Side-chain swaps in a nanobody against a Parcubacteria nucleoside 2-deoxyribosyltransferase

A helical glutamate sits at the center of this site on nucleoside 2-deoxyribosyltransferase from the Parcubacteria group, with an arginine and another glutamate close by. Structures and outcomes here all come from comparing computed models, with nothing measured.

Target: MTYDYFVASRFRNKDFILPFVKQLREKGKTVYCFLETEPSQQYVGGLDADAEESMKQFEAITDYRNDPRVREIFETDMTALHASDTLVLLLPAGRSSHVEAGVAYGLDKKLVLVGEQKETESLYLIFNEVYNTADEFFNSI

Starting nanobody: QVQLQESGGGLVQAGGSLRLSCAVSGITISDVSMYWYRQAPGKQRELVAIITKDGIPSYADSAKGRFTISRDNTKNTVYLQMDNLKPEDTAVYYCNALLEGERYWGQGTQVTVSS

Numbering runs sequentially along each chain. That glutamate is target E72, met by the binder's Y35, Y37 and R103. Each candidate is built on the incumbent, the best design so far. Swapped residues are always the binder's, and their partners the target's.

The first candidate pairs Y35H in CDR1 with Y59W in CDR2. Y35 rests on E72 and hydrogen-bonds to E75, while Y59 only grazes P68. Predicted binding gets worse, so the start stays. No reliable pose emerges, leaving either swap suspect.

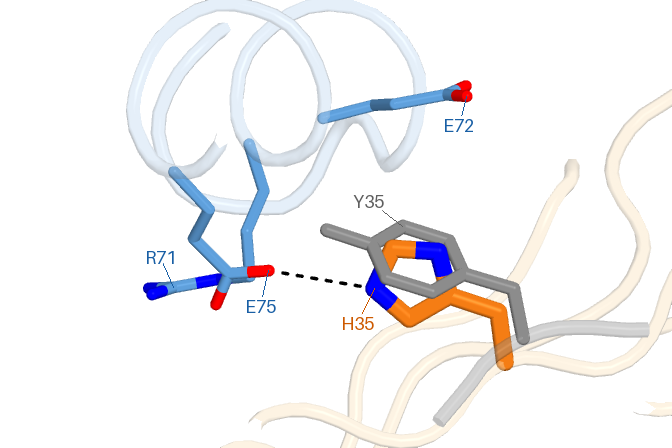
Y35H near target R71, E72 and E75, with the old side chain gray, the new one orange and the target blue. The close-ups each come from a single predicted structure, whose polar contacts are dashed; the text goes by what most predictions agree on, which may be fewer bonds.

Next is I50M in CDR2, where isoleucine leans on P68 and R71. Modelled affinity roughly matches the incumbent's, and the swap is dropped. Methionine keeps both partners. Elsewhere, binder R103 gains a salt bridge to E38 while binder S33 and Y35 lose their hydrogen bonds to E75, so gains and losses may cancel.

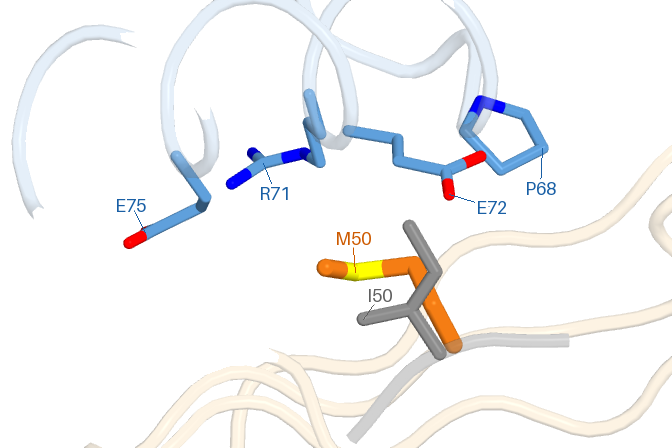
I50M beside target P68, R71, E72 and E75.

Now I50M comes with Y35L and, in CDR2, T52V. The old residues meet P68 and R71 (I50), E72 and E75 (Y35), and R71 (T52). The trio is predicted to favor complex formation and becomes the incumbent. L35 keeps E72 but gives up the hydrogen bond, M50 lies across R71, E72 and E75, and V52 touches R71 and E75. Charged side chains have greasy stems, which plausibly suit these nonpolar replacements, though no single swap can take the credit.

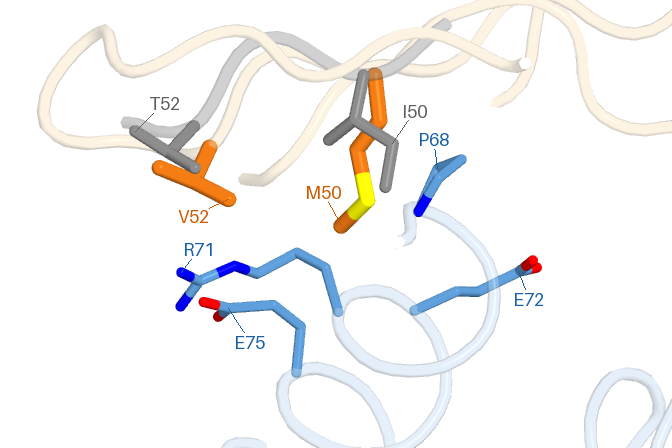
I50M and T52V against target P68, R71, E72 and E75.

R103H changes a CDR3 arginine that lies against E72, forms a salt bridge with it and hydrogen-bonds to T76. The predicted call is enhanced binding, and H103 carries forward. Histidine keeps the E72 packing and T76 bond without the salt bridge. The contacts don't explain the gain, though a shorter, less flexible side chain may cost less to hold in place.

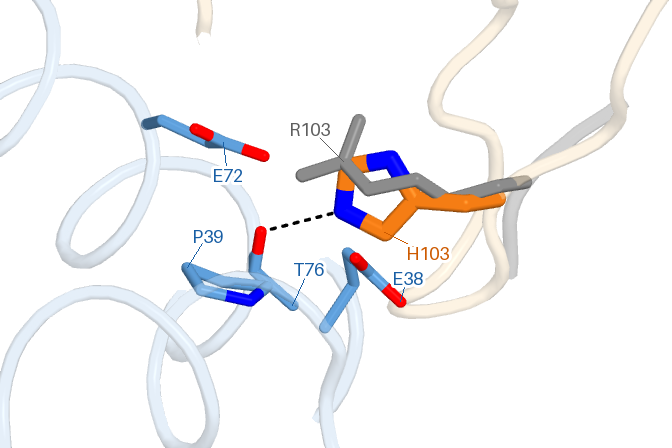
R103H among target E38, P39, E72 and T76.

S33Y, L35H and E100N span CDR1 and CDR3. S33 skims E75 and L35 sits on E72. E100 hydrogen-bonds to T2, bonds to Y3 through its backbone and rests on A83. Predicted affinity drops sharply, so the incumbent stands. Y33 reaches E75 and T79, and N100 trades T2 for the backbone of M1. H35 leaves E72, as do binder L47 and M50, so loosened central packing may be the cost.

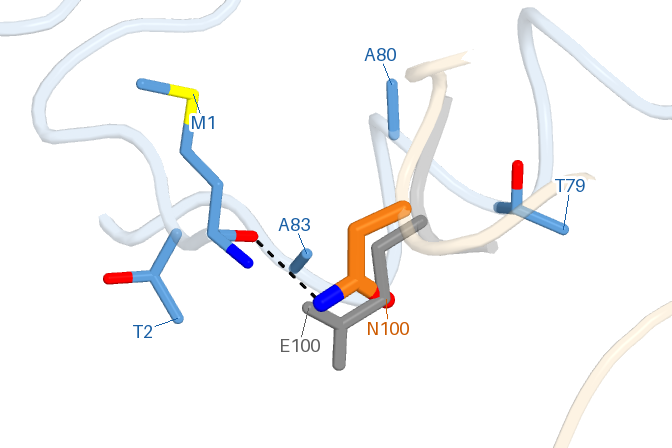
E100N with target M1, T2, T79, A80 and A83.

Another candidate combines S33D, L35R and H103N. S33 is at the fringe of E75, L35 and H103 both touch E72, and H103 bonds to T76. Modelled binding gets much worse, and none is kept. With no dependable pose, I can only guess that aspartate repels E75 or that arginine crowds the leucine's spot.

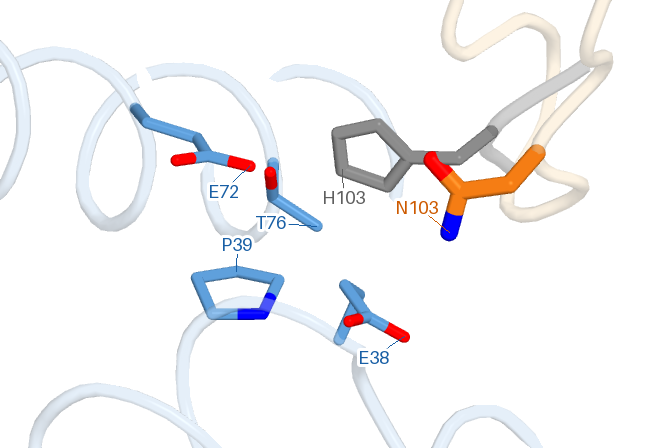
H103N laid onto the earlier pose, near target E38, P39, E72 and T76.

Y59D and E100R replace a tyrosine that brushes N66 and P68 and the glutamate contacting T2, Y3 and A83. Computed affinity falls far below the incumbent's, and both are discarded. The model finds no convincing placement. Reversing the charge at 100 could disturb the contacts at the target's N-terminus, but Y59D may contribute too.

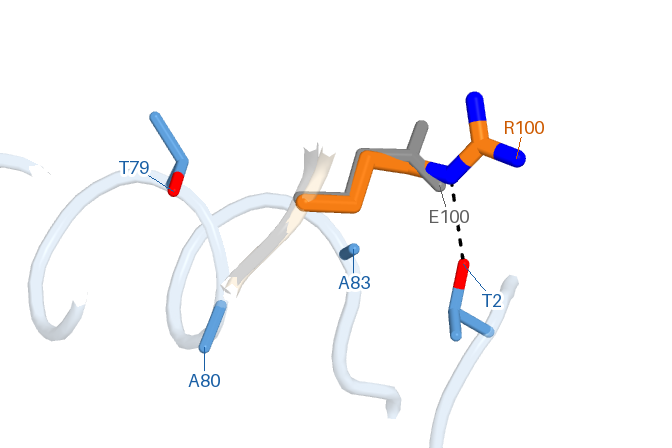
E100R near target T2, T79, A80 and A83.

S33Y and E100P alter the serine skimming E75 and the glutamate whose backbone bonds to Y3. The pair is predicted to strongly disfavor the complex, so the incumbent holds. The pose is uncertain. Proline lacks a backbone NH and restricts the loop, either of which might upset that bond.

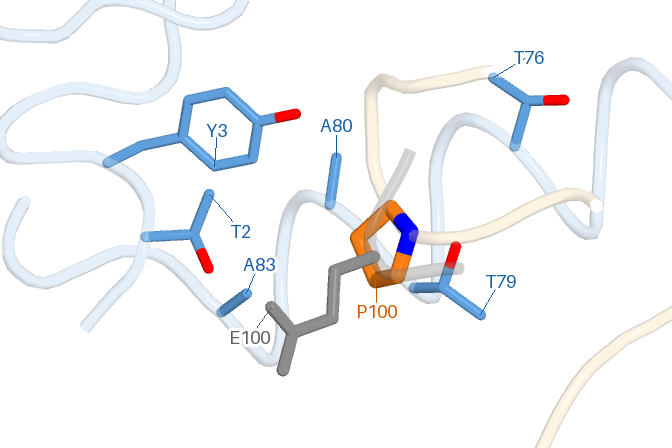
E100P laid onto the earlier pose, with target T2, Y3, T76, T79, A80 and A83.

E100D and G101P change neighbors in CDR3, where E100 holds T2, Y3 and A83 and the backbone of G101 bonds to T79. The prediction is greatly reduced binding, and neither stays. No trustworthy pose results. Aspartate keeps the charge but shortens the reach, and proline forbids many backbone angles open to glycine, so either could be responsible.

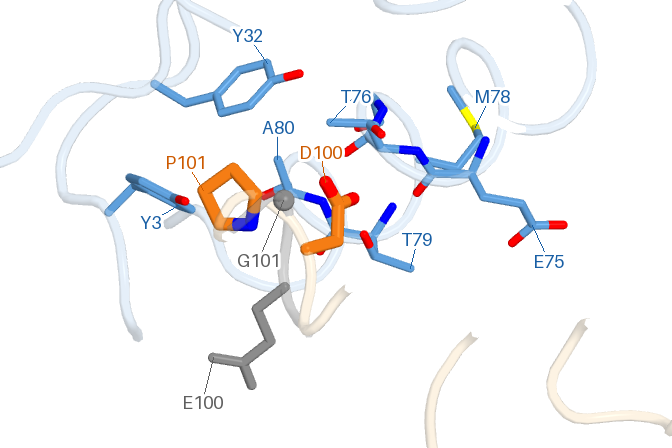
E100D and G101P laid onto the earlier pose, near target Y3, T76, T79 and A80.

Then come Y59G, L98Y and E100T. Y59 lightly touches N66 and P68, L98 in CDR3 nestles against E75 and T76, and E100 contacts T2, Y3 and A83. Predicted affinity goes far down, leaving the incumbent in place. The docking is unresolved, though tyrosine might be too bulky at 98 and threonine too short at 100.

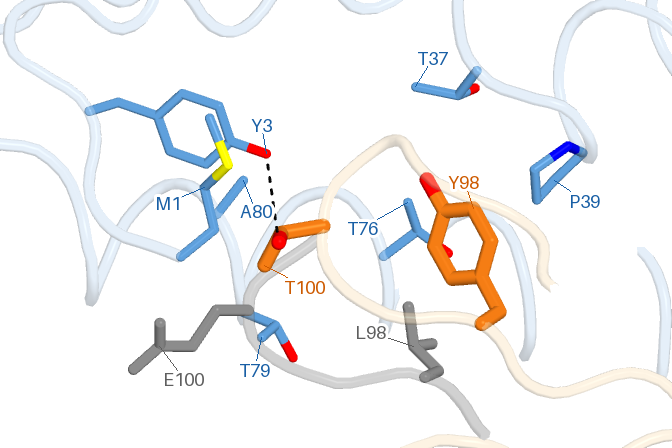
L98Y and E100T with target M1, Y3, P39, T76, T79 and A80.

L98Q and E100L make the contact with E75 and T76 polar, and the side chain that bonds to T2 nonpolar. Modelled binding gets far worse, and the pair is set aside. There is no credible pose to inspect, but leucine's side chain cannot hydrogen-bond, and glutamine may pay more to be buried.

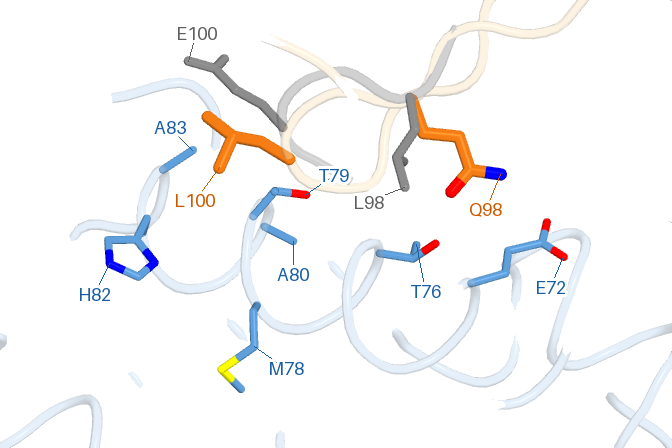
L98Q and E100L laid onto the earlier pose, near target E72, T76, T79, A80 and A83.

M50I restores isoleucine where methionine spans R71, E72 and E75, while E102A removes a CDR3 side chain hydrogen-bonded to Y3. Predicted affinity increases, making this the incumbent. I50 covers P68, R71 and E72, and A102 hardly meets Y3. Binder S58 regains a bond to the backbone of N66, and H103 adds contact with P39 and a bond to E72. Better seating or less negative charge near an acidic surface could explain it, but the swaps aren't separated.

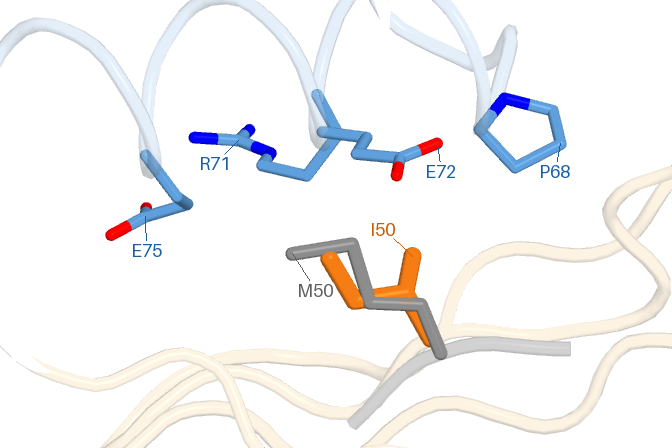
M50I beside target P68, R71, E72 and E75.

V52W, S58L and H103Y all add bulk. V52 touches R71 and E75, and S58 in CDR2 bonds to N66 and touches P68. H103 lies against E38, P39 and T76 and bonds to E72. The set is predicted to weigh heavily against the complex and is dropped. W52 keeps its partners, L58 trades the N66 bond for R71 packing, and Y103 keeps the E72 bond but leaves T76. Binder L47 loses E72 and I50 loses R71, hinting that the bulk unseats its neighbors.

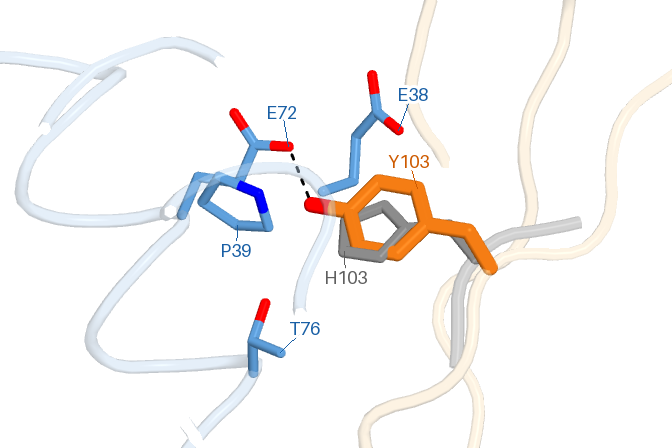
H103Y among target E38, P39, E72 and T76.

G101D alone changes the glycine whose backbone bonds to T79. The computed call is much weaker binding, so glycine stays. No pose is well supported. Since the proline candidate also fares badly, this spot probably needs glycine's small size or backbone freedom.

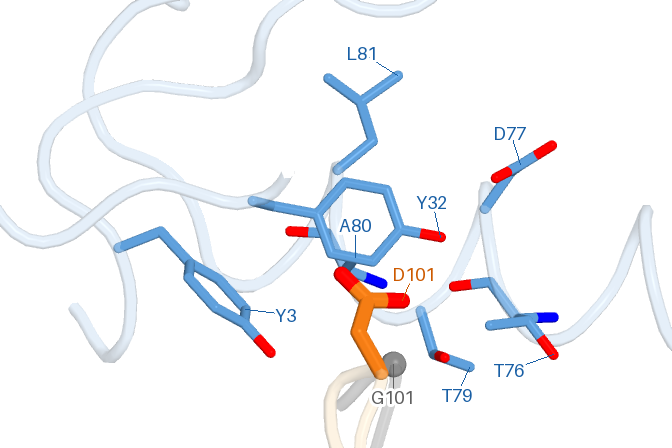
G101D laid onto the earlier pose, near target Y3, Y32, T76, T79 and A80.

V52K, E100W and H103Y replace the valine on R71 and E75, the glutamate on T2, Y3 and A83, and the histidine bonded to E72. Predicted affinity plunges, and the incumbent remains. The nanobody docks differently, with K52 on T79, W100 on R71 and F74, and Y103 bonded to H82. These side chains apparently cannot support the earlier arrangement together.

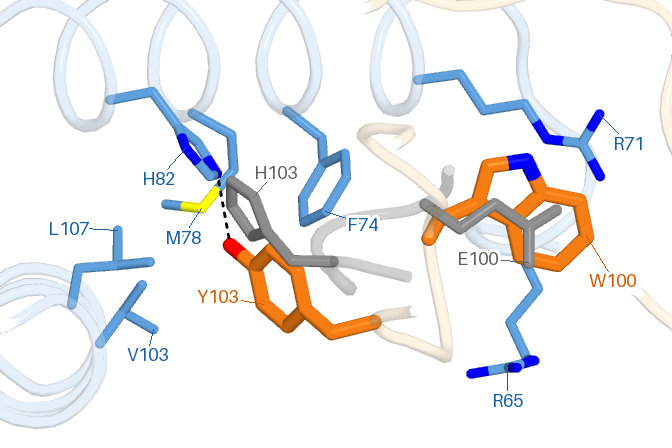
E100W and H103Y, with the old binder laid onto the new pose, near target R71, F74, M78 and H82.

The best design carries Y35L, T52V, E102A and R103H, with I50 restored. Its predicted binding is far better than the start's, with moderate confidence in the interface.

Final nanobody: QVQLQESGGGLVQAGGSLRLSCAVSGITISDVSMLWYRQAPGKQRELVAIIVKDGIPSYADSAKGRFTISRDNTKNTVYLQMDNLKPEDTAVYYCNALLEGAHYWGQGTQVTVSS

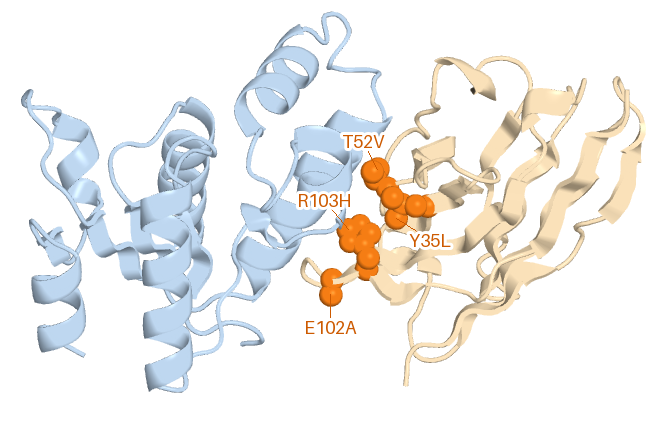
The final complex, target pale blue and binder pale orange, with side chains that differ from the start as orange spheres.

The predictions favor modest nonpolar side chains at binder positions 35, 47, 50, 52 and 98, covering the target's helical surface from P68 to T76. Around them, binder Y37 and H103 hydrogen-bond to E72, S58 to the backbone of N66, and the backbone of R45 to Q42. Histidine is preferred to arginine at 103, despite the lost salt bridge.

In CDR3, the predictions favor keeping E100 against target T2, Y3 and A83, and G101 against T79, while 102 can be alanine. Every candidate altering E100 does much worse, though always with other swaps aboard. The models argue most directly against aspartate at 101, and more tentatively against histidine or arginine at 35, proline at 100 or 101, and added bulk at 52, 58 and 103.